Fitting a nanobody to a helix and a loop of a Bifidobacterium ATPase

A surface that mixes oily and charged groups poses a chemical problem: a binder has to cover the oily parts closely without stranding a charge or a hydrogen-bonding group away from water. The target here, an AAA ATPase sequence from Bifidobacterium, offers such a surface. A helical stretch carries polar, basic and aliphatic side chains, and a neighboring loop displays a proline and a tryptophan.

The target sequence: MVHAPEIDGLSSMQKEYLLAMAQDDGPSSTGEIAKRLKRDAGYANVYRTQLIKEDVIYSPAWGQVDFKLPYMRNPIVTLHRR

The starting binder, a 118-residue nanobody: QVQLVEYGGGSVQAGGYLRLSCVASGSVSRILVTGWYRQAPGKERELVASISSGGITNYADSVKGRFTISRDNAKNTVYLQMNSLKPEDTAVYYCAAESLGDVIIYYWGQGTQVTVSS

In silico complex, binder last:
């Protein structure tokens, strides 16, 4: 049995990244996420990298990210824990 | 560091086929996505196909049904099988990788010419 990644231990900016991803119904373009965050691609890629290392998200295609586990897309998990 | 080397380019007649290979070396376990880009003279470089470390494939609309991307993990090699080639497929084809380092790092091969004659 695989333990789910711990979302509670993520930084505010990591959670904002996930909330930006949750606006999509499927994989998110990393360029669109940077736009939603009002940040350049380099800044956004810091959080992309951290979230991949935490096994929260993965890269299904060039320039795309998606949630590793389906429950992570649910904004209630991210939004209501503020 | 990751190095990418392309093989398999060449000249073929329209309707023919080619298979490109992209051999990766170095820190290959950190590669997240490998893809093929192409650039024709006077045009912007465009993504043709990609394959993730988990095996998820994606294709440009212009090549769907004609090109197939695949991977042999034992050889650290990604292939692009190009069938039903058209003169419009004429371009330099580049292998590229998104890799996980301290940040996302992008690596590019030197490119291989594909020429399709009518």
């Amino acid at each position: 049995m695989v333990h789910a990644p711990e979302i509670d231990g993520l930084s505010s900016m990591q959670k904002e990244y996930l909330l930006a991803m949750a606006q999509d119904d499927g994989p998110s373009s990393t360029g669109e996420i940077a736009k939603r965050l009002k940040r350049d691609a380099g800044y956004a890629n810091v959080y992309r990298t951290q979230l991949i290392k935490e096994d929260v998200i993965y890269s299904p295609a060039w320039g795309q990210v998606d949630f590793k586990l389906p429950y992570m897309r649910n904004p209630i998990v991210t939004l209501h824990r503020r | 560091q990751v190095q990418l080397v392309e093989y398999g380019g060449g000249s073929v007649q329209a309707g023919g086929y080619l298979r490109l290979s992209c051999v990766a070396s170095g820190s290959v376990s950190r590669i997240l996505v490998t893809g093929w880009y192409r650039q024709a003279p006077g045009k912007e470089r465009e993504l043709v196909a990609s394959i993730s470390s988990g095996g998820i494939t994606n294709y440009a609309d212009s090549v769907k049904g004609r090109f197939t991307i695949s991977r042999d993990n034992a050889k650290n090699t990604v292939y692009l099988q190009m069938n039903s080639l058209k003169p419009e497929d004429t371009a330099v084809y580049y292998c590229a990788a998104e890799s996980l380092g301290d940040v996302i790092i992008y690596y590019w091969g030197q490119g291989t010419q594909v020429t399709v004659s009518s």

All structures here were modeled, so every effect on binding is a prediction and none is a measurement. Numbering runs sequentially along each chain, without an antibody scheme.

At the start, the nanobody's CDR3 loop lay along the target helix, meeting R48, T49, I52 and K53. CDR2 covered target residues Y58, P60 and A61, while side chains from CDR1, CDR3 and the framework gathered around target W62. Each new design was made from the best design so far and compared with it.

The first design carried V33D in CDR1, where valine had rested against target S59, A61 and W62. The predicted verdict was greatly reduced binding, and the model could not place the binder reliably. A carboxylate in this largely nonpolar spot would probably give up its water without finding a countercharge.

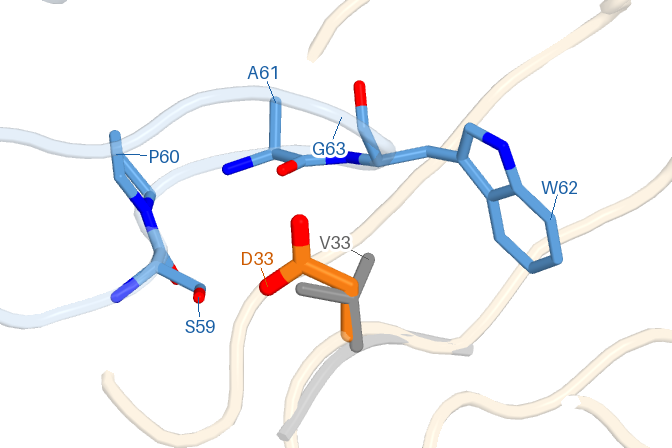
V33D laid onto the earlier design's pose near target S59, A61 and W62, with the old side chain gray, the new one orange and target residues blue. Throughout, dashed lines are the polar contacts of just the one model drawn; the text follows the consensus of the predictions, so the two can differ.

E98W replaced a CDR3 glutamate that formed a salt bridge with target R48, lay against W62 and hydrogen-bonded to the backbone of G63. For this binder, the substitution was predicted to hinder binding severely, leaving no trustworthy pose. Tryptophan cannot reproduce the carboxylate's polar interactions, and its bulk may also have been hard to fit.

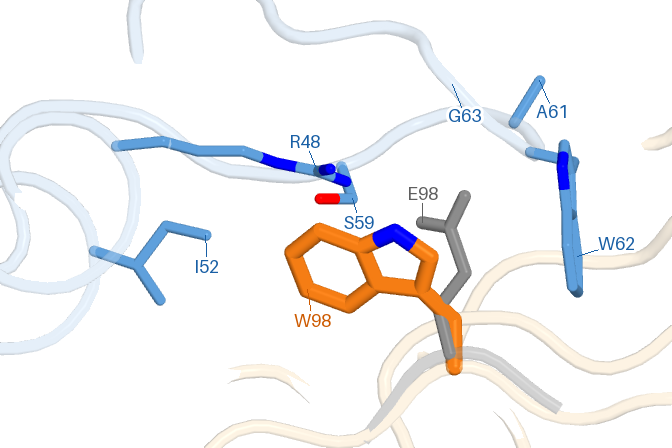
E98W laid onto the earlier design's pose among target R48, W62 and G63.

Y106E changed a CDR3 tyrosine that leaned on target W62. In the model, it made for a better binder and was carried forward. The glutamate still touched W62, and binder I104 gained a backbone hydrogen bond to target N45. CDR3 may have settled more closely on the helix. An acid might also suit the vicinity of target R48, although no new salt bridge appeared.

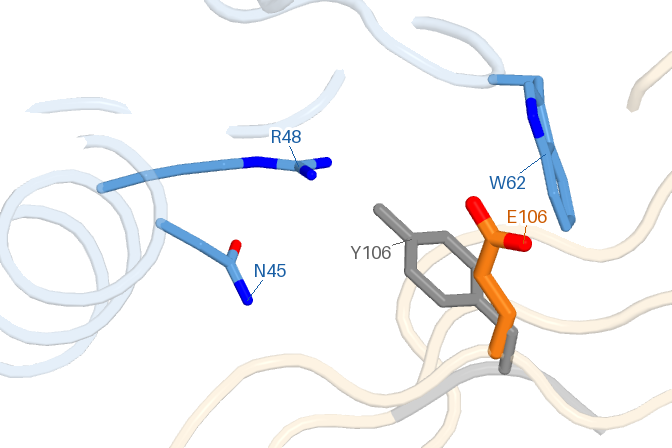
Y106E with target N45, R48 and W62.

V33L+S52T enlarged two binder residues: the valine against target S59, A61 and W62, and a CDR2 serine against target P60. The variant was predicted to lose much of its affinity and had no dependable pose. Each substitution adds only one carbon, which suggests a tight fit around the target loop, but either could have been responsible.

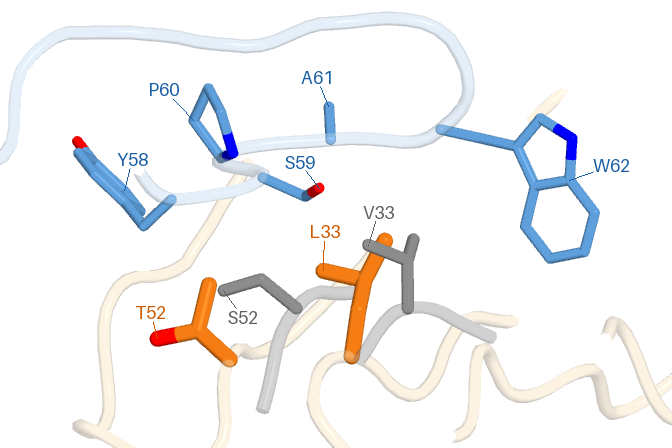
V33L+S52T beside the target loop from Y58 to W62.

D102G removed a CDR3 side chain that only grazed target T49 and K53. This variant seemed, by prediction, to bind less strongly than the best design so far. Glycine grazed the same residues, so the contacts offer no explanation. A second glycine directly after binder G101 may have made the loop too flexible.

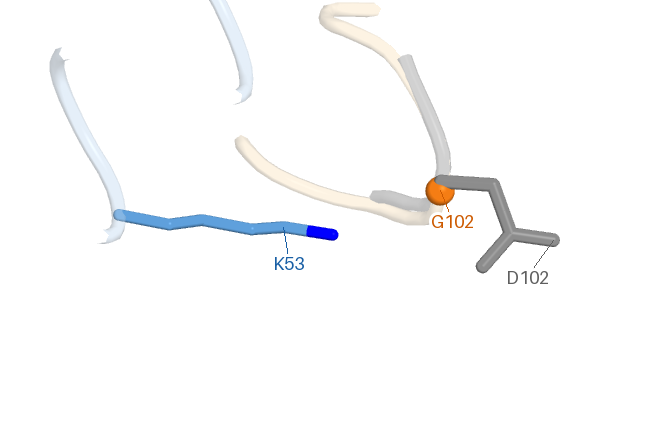
D102G near target K53.

S52Y put an aromatic ring in place of the binder serine that touched target P60. The computed effect was strongly unfavorable, with no convincing arrangement of the complex. Aromatic rings often stack well on proline, but a space that suited serine probably had no room for one.

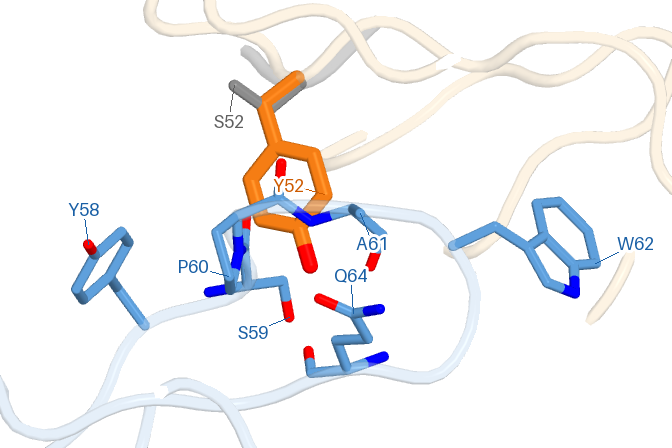
S52Y laid onto the earlier design's pose near target Y58, P60 and A61.

L100Y altered the CDR3 leucine lying on target I52 and K53. The model's verdict was sharply reduced binding, and the pose became uncertain. Leucine can nestle against isoleucine and the hydrocarbon stem of lysine, whereas a longer, rigid ring may not follow that contour.

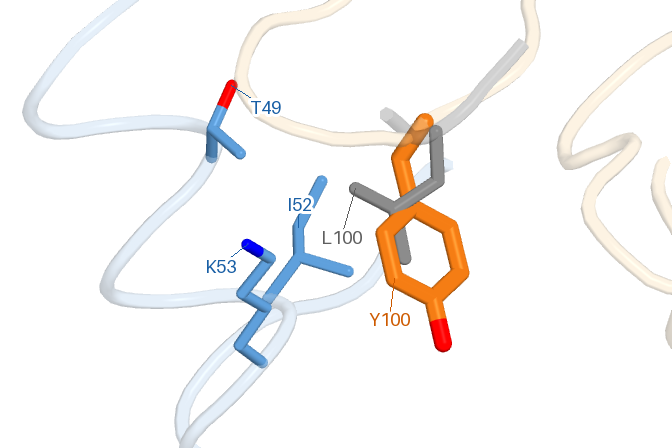
L100Y with target T49, I52 and K53.

G101D+V103T changed two CDR3 residues. The glycine's backbone had hydrogen-bonded to target K53, and the valine had brushed target N45, V46 and T49. The pair was expected to hinder binding badly and gave no reliable pose. Aspartate might have disturbed a turn that needs glycine, or threonine might have been too polar beside target V46. This design could not separate the two.

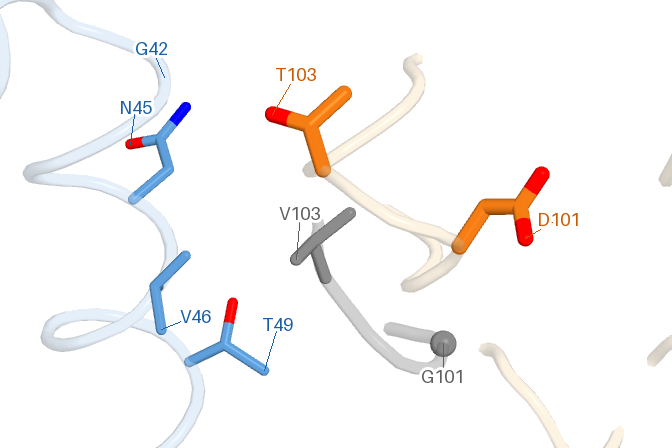
G101D+V103T with target N45, V46 and T49.

G35K+L100W combined a substitution in CDR1, where glycine had scarcely reached target W62, with another at the binder leucine on target I52 and K53. Together they made for a far worse predicted binder, which the model could not position with confidence. Tryptophan may have shared tyrosine's difficulty at position 100, though a long, charged lysine beside W62 was also suspect.

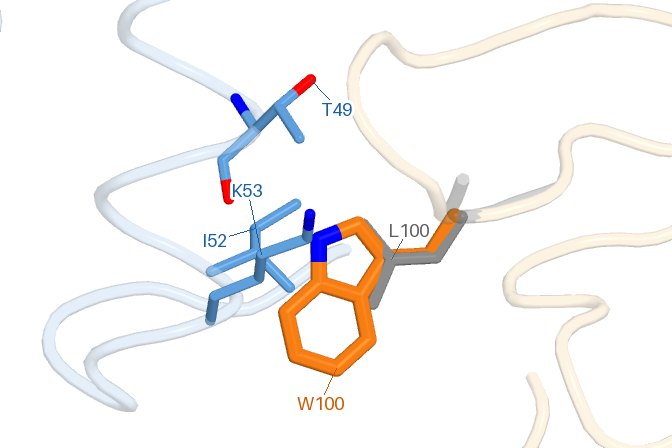
L100W laid onto the earlier design's pose near target T49, I52 and K53.

V103L+I105K changed the CDR3 valine that brushed target N45, V46 and T49, along with a binder isoleucine that had no consistent target contact. The variant gained predicted affinity, and both substitutions were kept. L103 now packed against target V46, while K105 still made no lasting contact. Leucine's longer reach toward a nonpolar partner is a plausible reason, but neither substitution was tested alone.

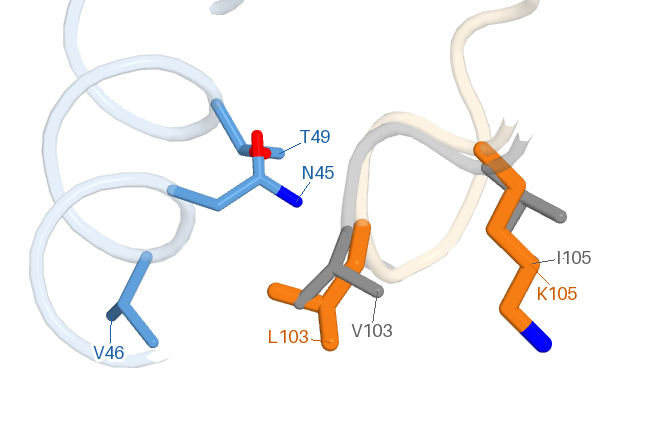
V103L+I105K with target N45, V46 and T49.

D102K reversed the charge of the binder aspartate at the fringe of target T49 and K53. The modeled variant appeared to bind less strongly than the best design so far. Its contacts remained just as faint, so any explanation is tentative, but repulsion from target K53 could act without close contact.

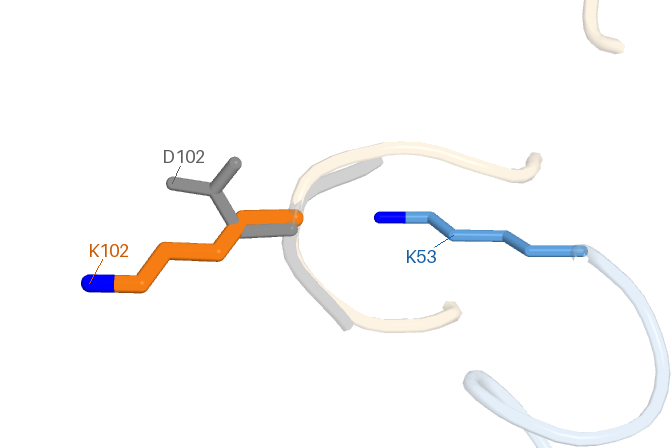
D102K near target K53.

S50G+I104D paired a CDR2 serine that lightly touched target A61 and W62 with a well-connected CDR3 isoleucine. That side chain lay on target R48 and T49, and its backbone hydrogen-bonded to N45 and T49. The predicted effect was very unfavorable, and no credible pose emerged. Even with an arginine nearby, aspartate may have been a poor replacement for nonpolar packing, although the new glycine could also have loosened CDR2.

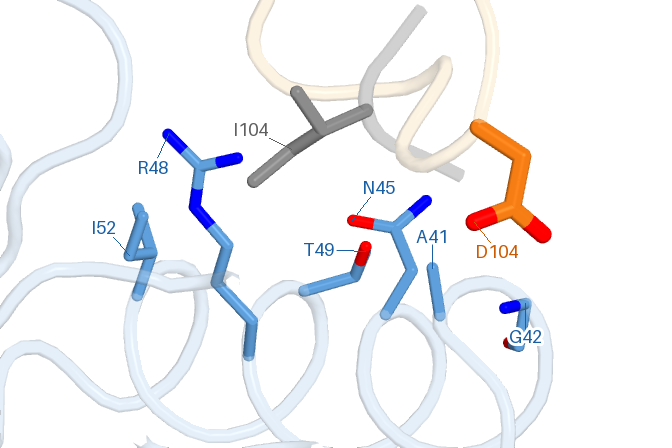
I104D laid onto the earlier design's pose near target N45, R48, T49 and I52.

L32D replaced the CDR1 leucine that sat against target I52. The computed verdict was much weaker binding, without a settled pose. Like V33D next door, it probably traded a nonpolar contact for a charge with no partner.

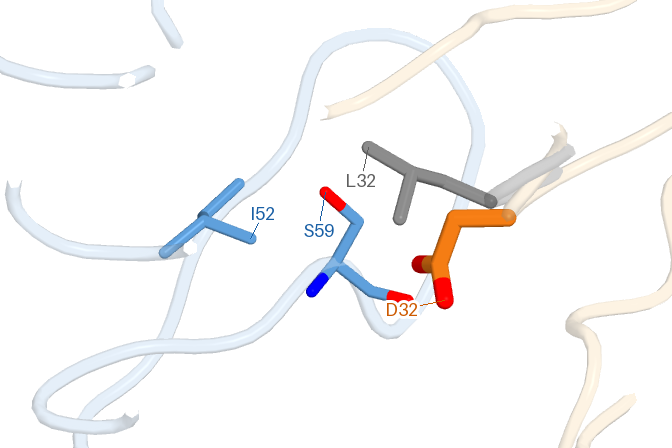
L32D laid onto the earlier design's pose near target I52 and S59.

V33A+I104V trimmed the binder valine on target S59, A61 and W62 and the binder isoleucine on target R48 and T49. The combination was predicted to hinder binding greatly. V104 preserved the packing and backbone hydrogen bonds, but A33 reached only A61, and binder I56 lost its contact with target P60. That pattern points toward an underfilled position 33, without ruling out a cost at 104.

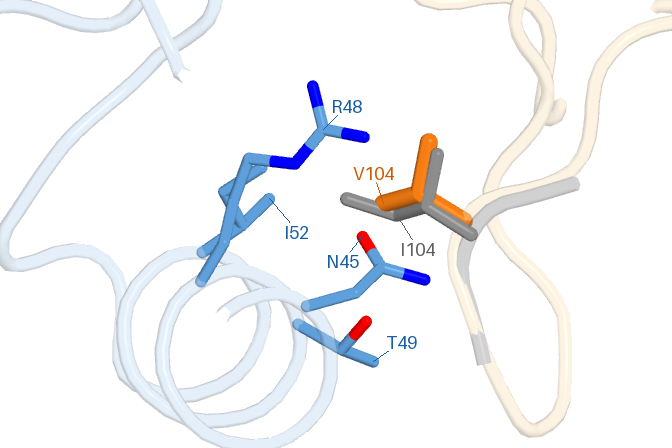
I104V with target N45, R48, T49 and I52.

D102Y brought a large neutral residue to the binder position skimming target T49 and K53. It made for an essentially unchanged binder in the model and was not adopted. A backbone hydrogen bond to target K53 appeared, with no evident net benefit. The negative charge at 102 was apparently replaceable.

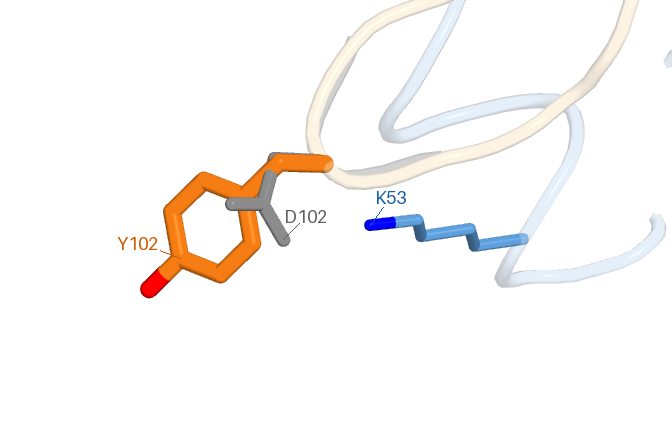
D102Y near target K53.

G35A added a methyl group to the CDR1 glycine that sat at the edge of contact with target W62. The variant gained affinity in the prediction and became the best design so far. Alanine packed against W62, probably filling a small gap beside the ring, and it may also have steadied the binder's backbone.

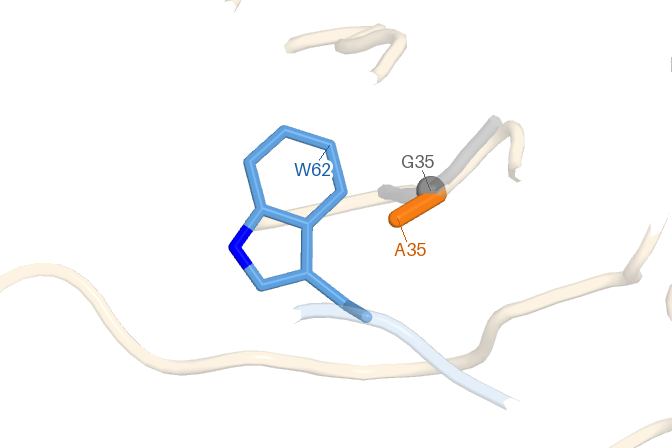
G35A beside target W62.

D102L tried an aliphatic side chain in place of the binder aspartate, still in faint contact with target T49 and K53. It was predicted to bind about as strongly as the best design so far, so aspartate stayed. Like tyrosine, leucine made a backbone hydrogen bond to target K53. This position seemed to accept varied side chains, with glycine and lysine the exceptions among those tried.

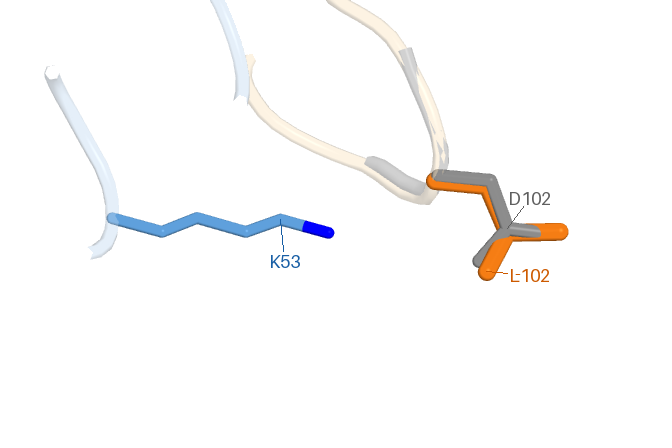
D102L near target K53.

A35M lengthened the binder alanine now resting on target W62. The computed effect was highly unfavorable, and the model found no reliable pose. A gap that accommodated a methyl group was probably too small for methionine, which would also fit the result for the design with lysine here.

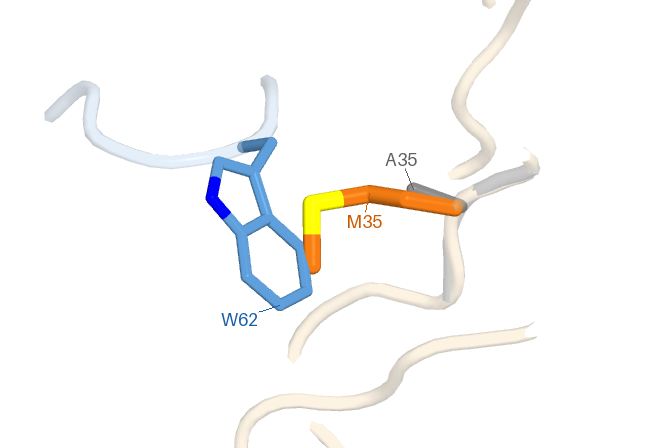
A35M laid onto the earlier design's pose beside target W62.

The best design overall was G35A+V103L+I105K+Y106E. It was predicted to bind far better than the starting nanobody, and its interface was modeled with confidence.

Its sequence: QVQLVEYGGGSVQAGGYLRLSCVASGSVSRILVTAWYRQAPGKERELVASISSGGITNYADSVKGRFTISRDNAKNTVYLQMNSLKPEDTAVYYCAAESLGDLIKEYWGQGTQVTVSS

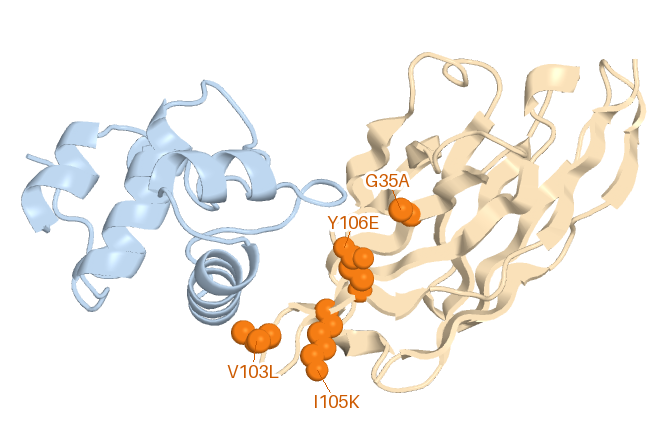
The whole final complex, with the target pale blue, the binder pale orange and the side chains that differ from the start shown as orange spheres.

The predictions favor a close, carefully sized enclosure of target W62. Binder V33, A35, Y37, L47, A96, E98, E106 and W108 supply it, with Y37 adding a hydrogen bond. Valine suits position 33 and alanine suits 35, while glutamate at 98 links target R48 to the backbone of G63. Binder S52, I56 and N58 cover target P60 and A61, and 52 appears best kept small.

Along the helix, the predictions favor aliphatic side chains: binder L32 and L100 on target I52, L103 on V46, and I104 on R48 and T49. The backbones of binder G101 and I104 add hydrogen bonds to the helix. They argue against acids at 32 and 33, bulky residues at 35, 52, 98 and 100, and glycine or lysine at 102. On this surface, the models generally preferred a small addition that closed a gap to a large one where the fit was already snug.